# Substitutions in a nanobody directed at Avd

Our target is Avd, a bacterial diversity-generating retroelement protein: MSNKEIKIIPVLYDLILWYSPKISQYPKKFKYTIGDRITNSMLEILETVIEAKYSSDQKSDFLRKANLHLEKLRFLVRLSKDLQCISIKSFEYAANKINEIGRMIGGWEKYSRQKENGQKI

Our starting nanobody, numbered sequentially: EVQLVESGGGLVQAGDSLRLSCTASGRTRLTGSVAWFRQAPGKEREFVSVIDLNDGDTDYADSVRGRFSISADSAKNTVYLQMNSLKPEDTAVYYCAVDEDPYLDITSDEDDYEHWGQGTQVTVSS

The site combines the target's N-terminal loop with a helical patch around G107, W108 and Y111. The binder's CDR3 runs along both, while acidic side chains pair with the target's K4, K7 and K115. Every structure and binding effect here is computed and would need confirming by experiment. Each trial modifies the working design, our best so far, and is compared with it.

## Trial 1: Y103H and D112S

Binder Y103, in CDR3, pairs backbones with target K7 and rests against G107 and W108. Binder D112 hydrogen-bonds to target S2 and touches K4. With Y103H and D112S, the binder is predicted to grip far worse. No reliable pose emerges; a smaller, more polar ring may cover the helix poorly.

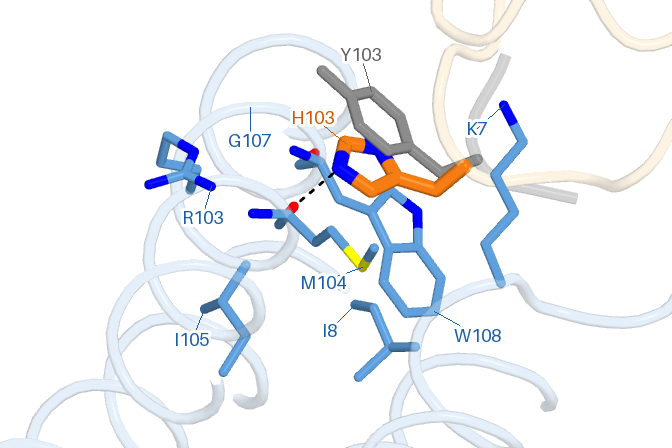
Y103H near target K7, G107 and W108, with the old side chain gray, the new orange and target residues blue. Each close-up shows one of several predicted models, with close polar atoms joined by dashes; the discussion ignores those that don't recur across predictions.

## Trial 2: L104W, T107W and D112Q

Binder L104 nestles among target K4, I6 and W108, while binder T107 and D112 both touch K4. For L104W, T107W and D112Q, the computed call is much worse. The docking becomes uncertain, perhaps because tryptophans crowd the target's loop.

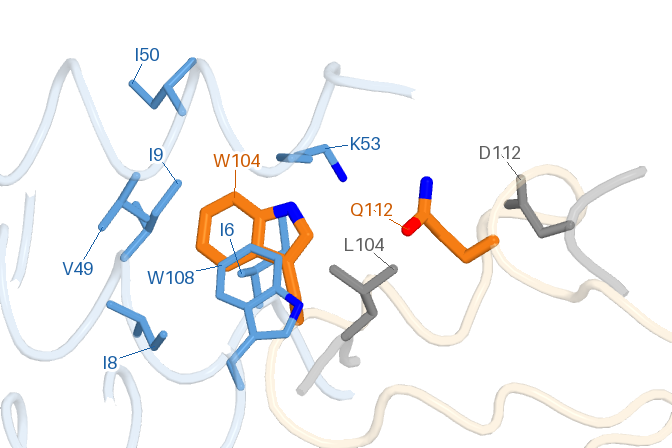
L104W and D112Q with target I6, K53 and W108.

## Trial 3: D105E and T107S

Binder D105 lies against target E5, backbone bonded to backbone, and binder T107 touches K4. The predicted outcome of D105E and T107S is a gain of affinity, so we keep both.

E105 adds a backbone hydrogen bond to target K4 and reaches K7, while S107 still touches K4. Binder S33, in CDR1, now hydrogen-bonds to K4, although D112 stops resting on target S2. The longer acid and smaller hydroxyl side chain may seat the loop better, but we cannot divide the credit.

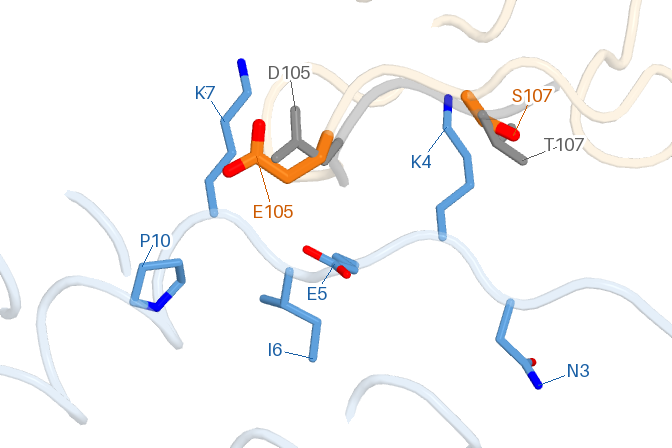
D105E and T107S beside target K4, E5 and K7.

## Trial 4: P102F and S107Y

Binder P102 leans on target Y111 and bonds through its backbone to K7; binder S107 sits against K4. With P102F and S107Y, the model appears to bind far less tightly. Its placement is unreliable, and either lost proline rigidity or added bulk could be responsible.

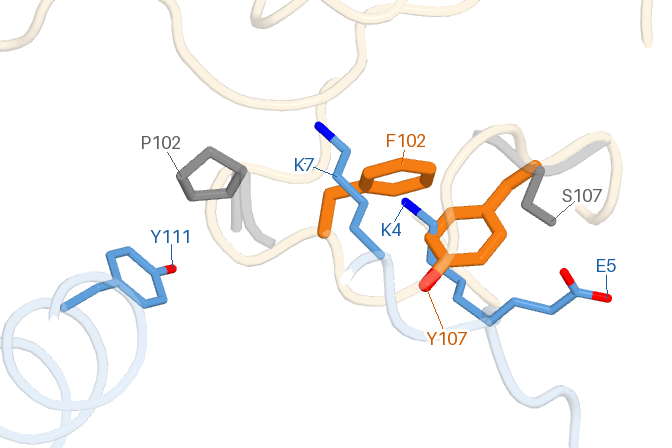
P102F and S107Y laid onto the earlier design's pose, with target K4, K7 and Y111.

## Trial 5: Y103F and E105T

Binder Y103 now covers target G107, W108 and Y111, and binder E105 runs along K4, E5 and K7. Seemingly, predicted affinity with Y103F and E105T is about the same, and the working design stands.

F103 retains the backbone pairing and the contact with target G107 and W108, though not Y111, suggesting the hydroxyl is dispensable. T105 gives up target K7 but adds a hydrogen bond to E5's backbone.

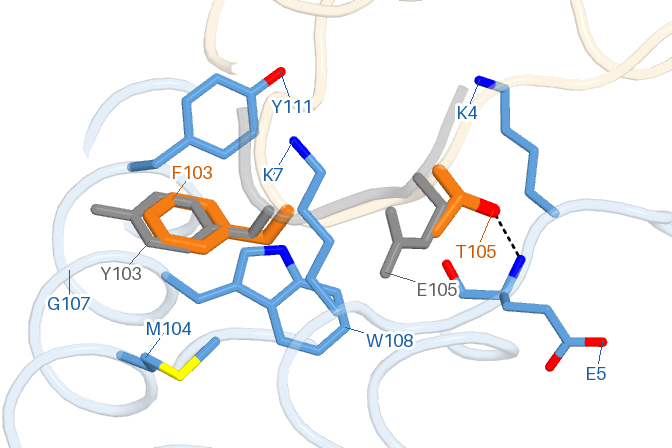
Y103F and E105T with target E5, K7, G107 and W108.

## Trial 6: D52Y and S107I

Binder D52, in CDR2, forms a salt bridge with target K7, and binder S107 adjoins K4. In the D52Y and S107I variant, the predicted hold is much weaker. No dependable pose remains, plausibly because tyrosine cannot supply the charge or isoleucine needs too much room.

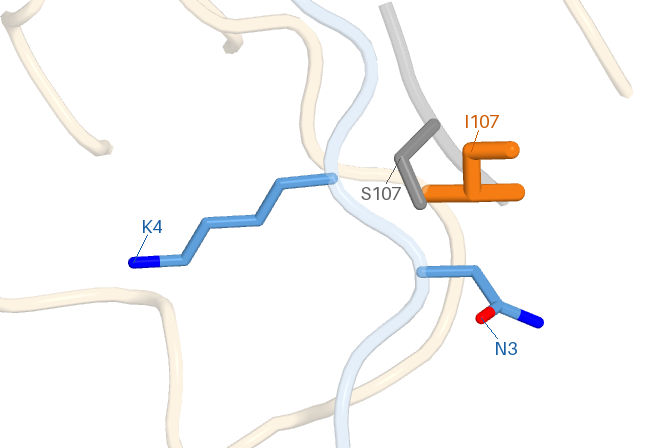
S107I beside target N3 and K4.

## Trial 7: Y103T and I106V

Binder Y103 lies over the target's helix, whereas binder I106 only grazes K4. With Y103T and I106V, the modelled grip is far worse. The pose is unresolved, and losing the ring seems a likelier cause than trimming a peripheral side chain.

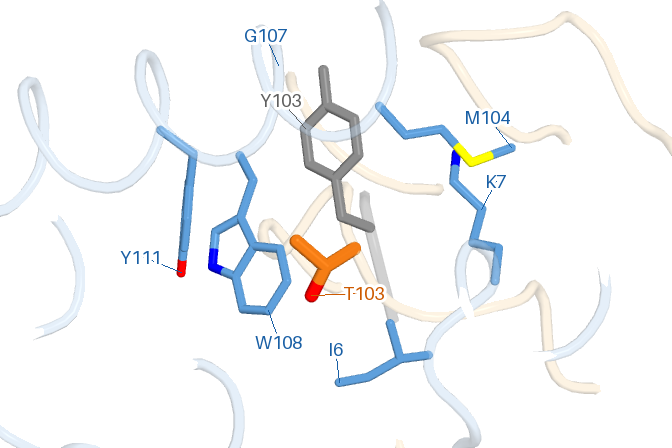
Y103T facing target G107, W108 and Y111.

## Trial 8: D55N and P102A

Binder D55, in CDR2, also salt-bridges target K7, and binder P102 meets K7 and Y111. The computed call on D55N and P102A is much worse. The binder finds no clear position; neutralizing the acid or loosening CDR3 could each undermine its hold on K7.

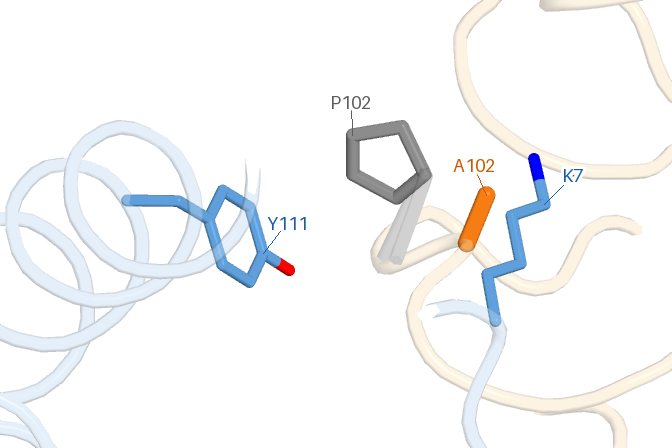
P102A laid onto the earlier design's pose, beside target K7 and Y111.

## Trial 9: S33D, D101G and L104I

Binder S33 hydrogen-bonds to target K4. Binder D101 hydrogen-bonds to target W108 and touches Y111, and binder L104 contacts K4, I6 and W108. For S33D, D101G and L104I, the prediction is a large loss of affinity. Without a trustworthy pose we cannot assign blame, though glycine removes a hydrogen-bonding side chain and isoleucine reshapes a hydrophobic contact.

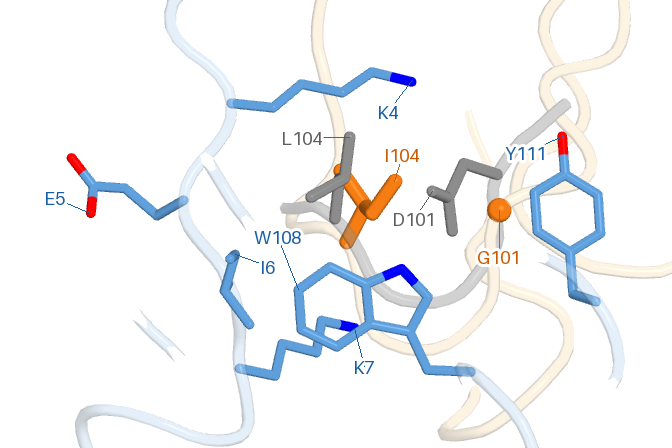
L104I and D101G with target I6, W108 and Y111.

## Trial 10: D52E and Y103L

Binder D52 and Y103 both engage target K7, by charge and by backbone respectively. With D52E and Y103L, binding appears far looser in the prediction. The docking is doubtful, so preserving charge and hydrophobicity may not suffice when length and shape change.

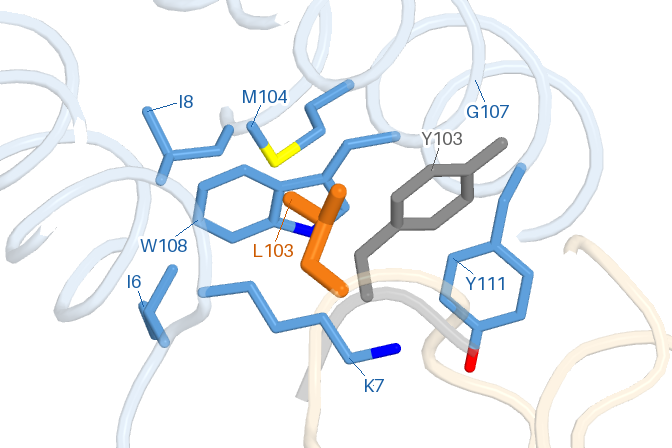
Y103L near target K7, G107 and W108.

## Trial 11: Y103F and S107Y

We return to binder Y103, over the target's helix, and binder S107, against target K4. With Y103F and S107Y, computed affinity is seemingly far lower, and no convincing pose forms. Since Y103F was tolerated in trial 5, suspicion falls on tyrosine's bulk at position 107.

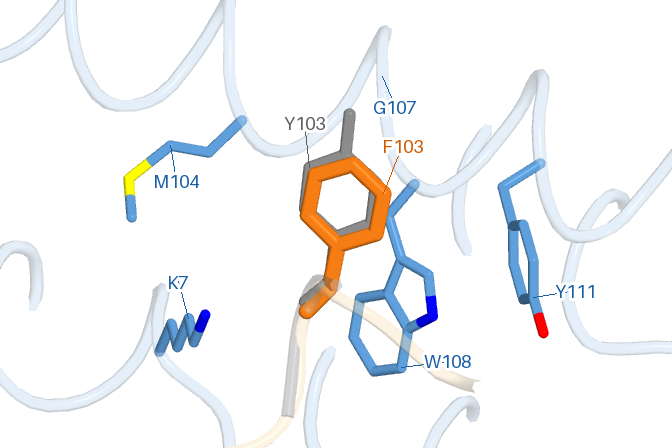
Y103F with target G107, W108 and Y111.

## Trial 12: Y103A and Y113W

Binder Y103 spans target G107, W108 and Y111, while binder Y113 just brushes K4. In the Y103A and Y113W variant, the predicted hold is much weaker. The complex is poorly defined. Alanine probably leaves the helix uncovered, though the tryptophan may contribute.

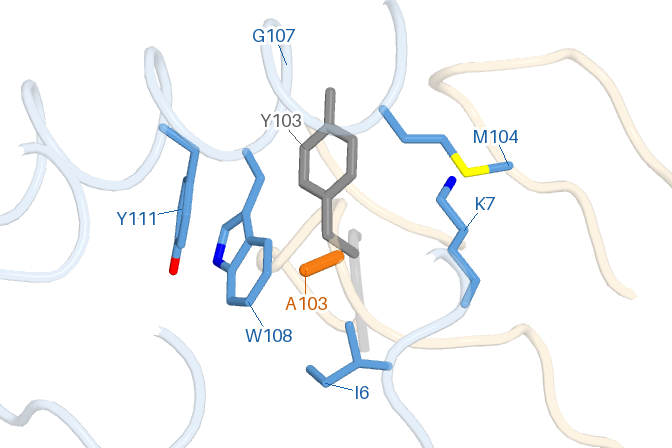
Y103A opposite target G107, W108 and Y111.

## Trial 13: E105T and D109N

Binder E105 contacts target K4, E5 and K7, while binder D109, also in CDR3, has no lasting partner. With E105T and D109N, the binder is predicted to grip better, and both enter the working design.

T105 keeps the backbone bonds and again adds a hydrogen bond to target E5's backbone. N109 lightly meets target S2 and N3. Removing negative charge near E5 might help, but E105T brought no net gain alongside Y103F, so it cannot claim the credit alone.

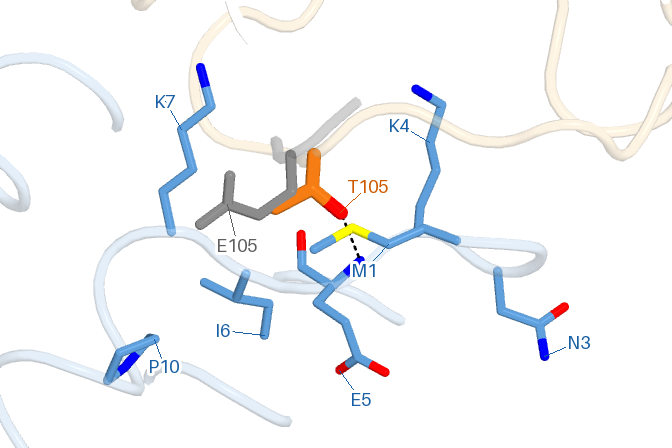
E105T along target K4, E5 and K7.

## Trial 14: I106D and S108N

Binder I106 skims target K4, and binder S108 makes no steady contact. For I106D and S108N, the computed call is far worse.

N108 gains a hydrogen bond to target N3, and D106 still only skims K4. Meanwhile, binder S33 loses its bond to target K4, and binder D55 its salt bridge with K7. A peripheral gain seems to come at the expense of central anchors.

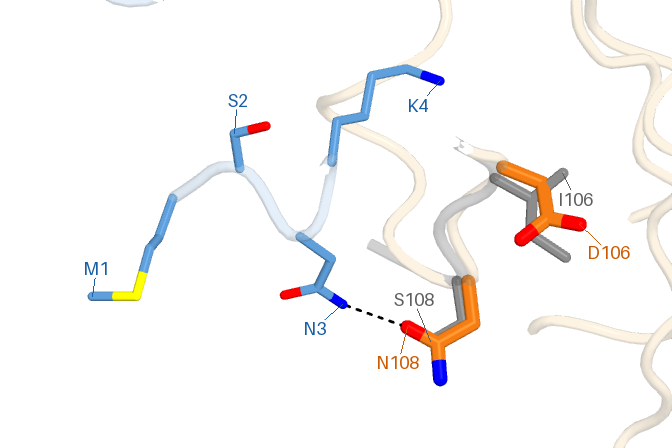
I106D and S108N near target S2, N3 and K4.

## Trial 15: V34L, D111N and D112E

Binder V34, in CDR1, and D111, in CDR3, have no steady target contact; binder D112 rests against target K4. The predicted outcome of V34L, D111N and D112E is a gain of affinity, and we keep all three.

L34 and N111 still lack steady partners, but E112 hydrogen-bonds to target K4's backbone. Binder S108 now bonds to target S2's backbone, and binder N109 meets M1. Glutamate's reach may help secure the target's N-terminus, although indirect effects of the other substitutions remain possible.

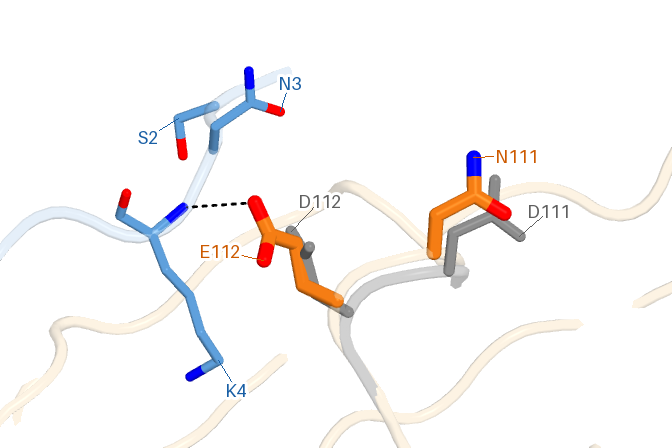
D112E and D111N with target S2, N3 and K4.

## What this target asks of a binder

Our best design carries V34L, D105T, T107S, D109N, D111N and D112E, and is predicted to bind far better than the start, with a confidently modelled interface.

Its sequence is: EVQLVESGGGLVQAGDSLRLSCTASGRTRLTGSLAWFRQAPGKEREFVSVIDLNDGDTDYADSVRGRFSISADSAKNTVYLQMNSLKPEDTAVYYCAVDEDPYLTISSNENEYEHWGQGTQVTVSS

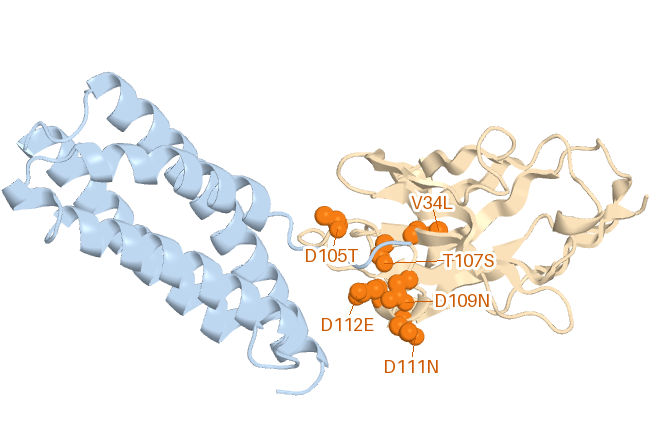
The final complex, target pale blue and binder pale orange, with side chains that differ from the start as orange spheres.

The predictions favor acids facing the target's lysines: binder D52 and D55 at K7, D99 at K4, and E114 at K115. Against the helical patch, they favor binder D101, P102 and L104, with tyrosine or phenylalanine at 103.

Along the target's N-terminal loop, they favor hydrogen bonding, much of it to backbone, from binder S33, T105, S107, S108, N109 and E112, with the side chain at 107 kept small.

They argue against bulk at binder position 107, giving up the six-membered ring at 103, replacing P102 or disturbing the CDR2 aspartates. Because substitutions always came in groups, each of these preferences remains an inference.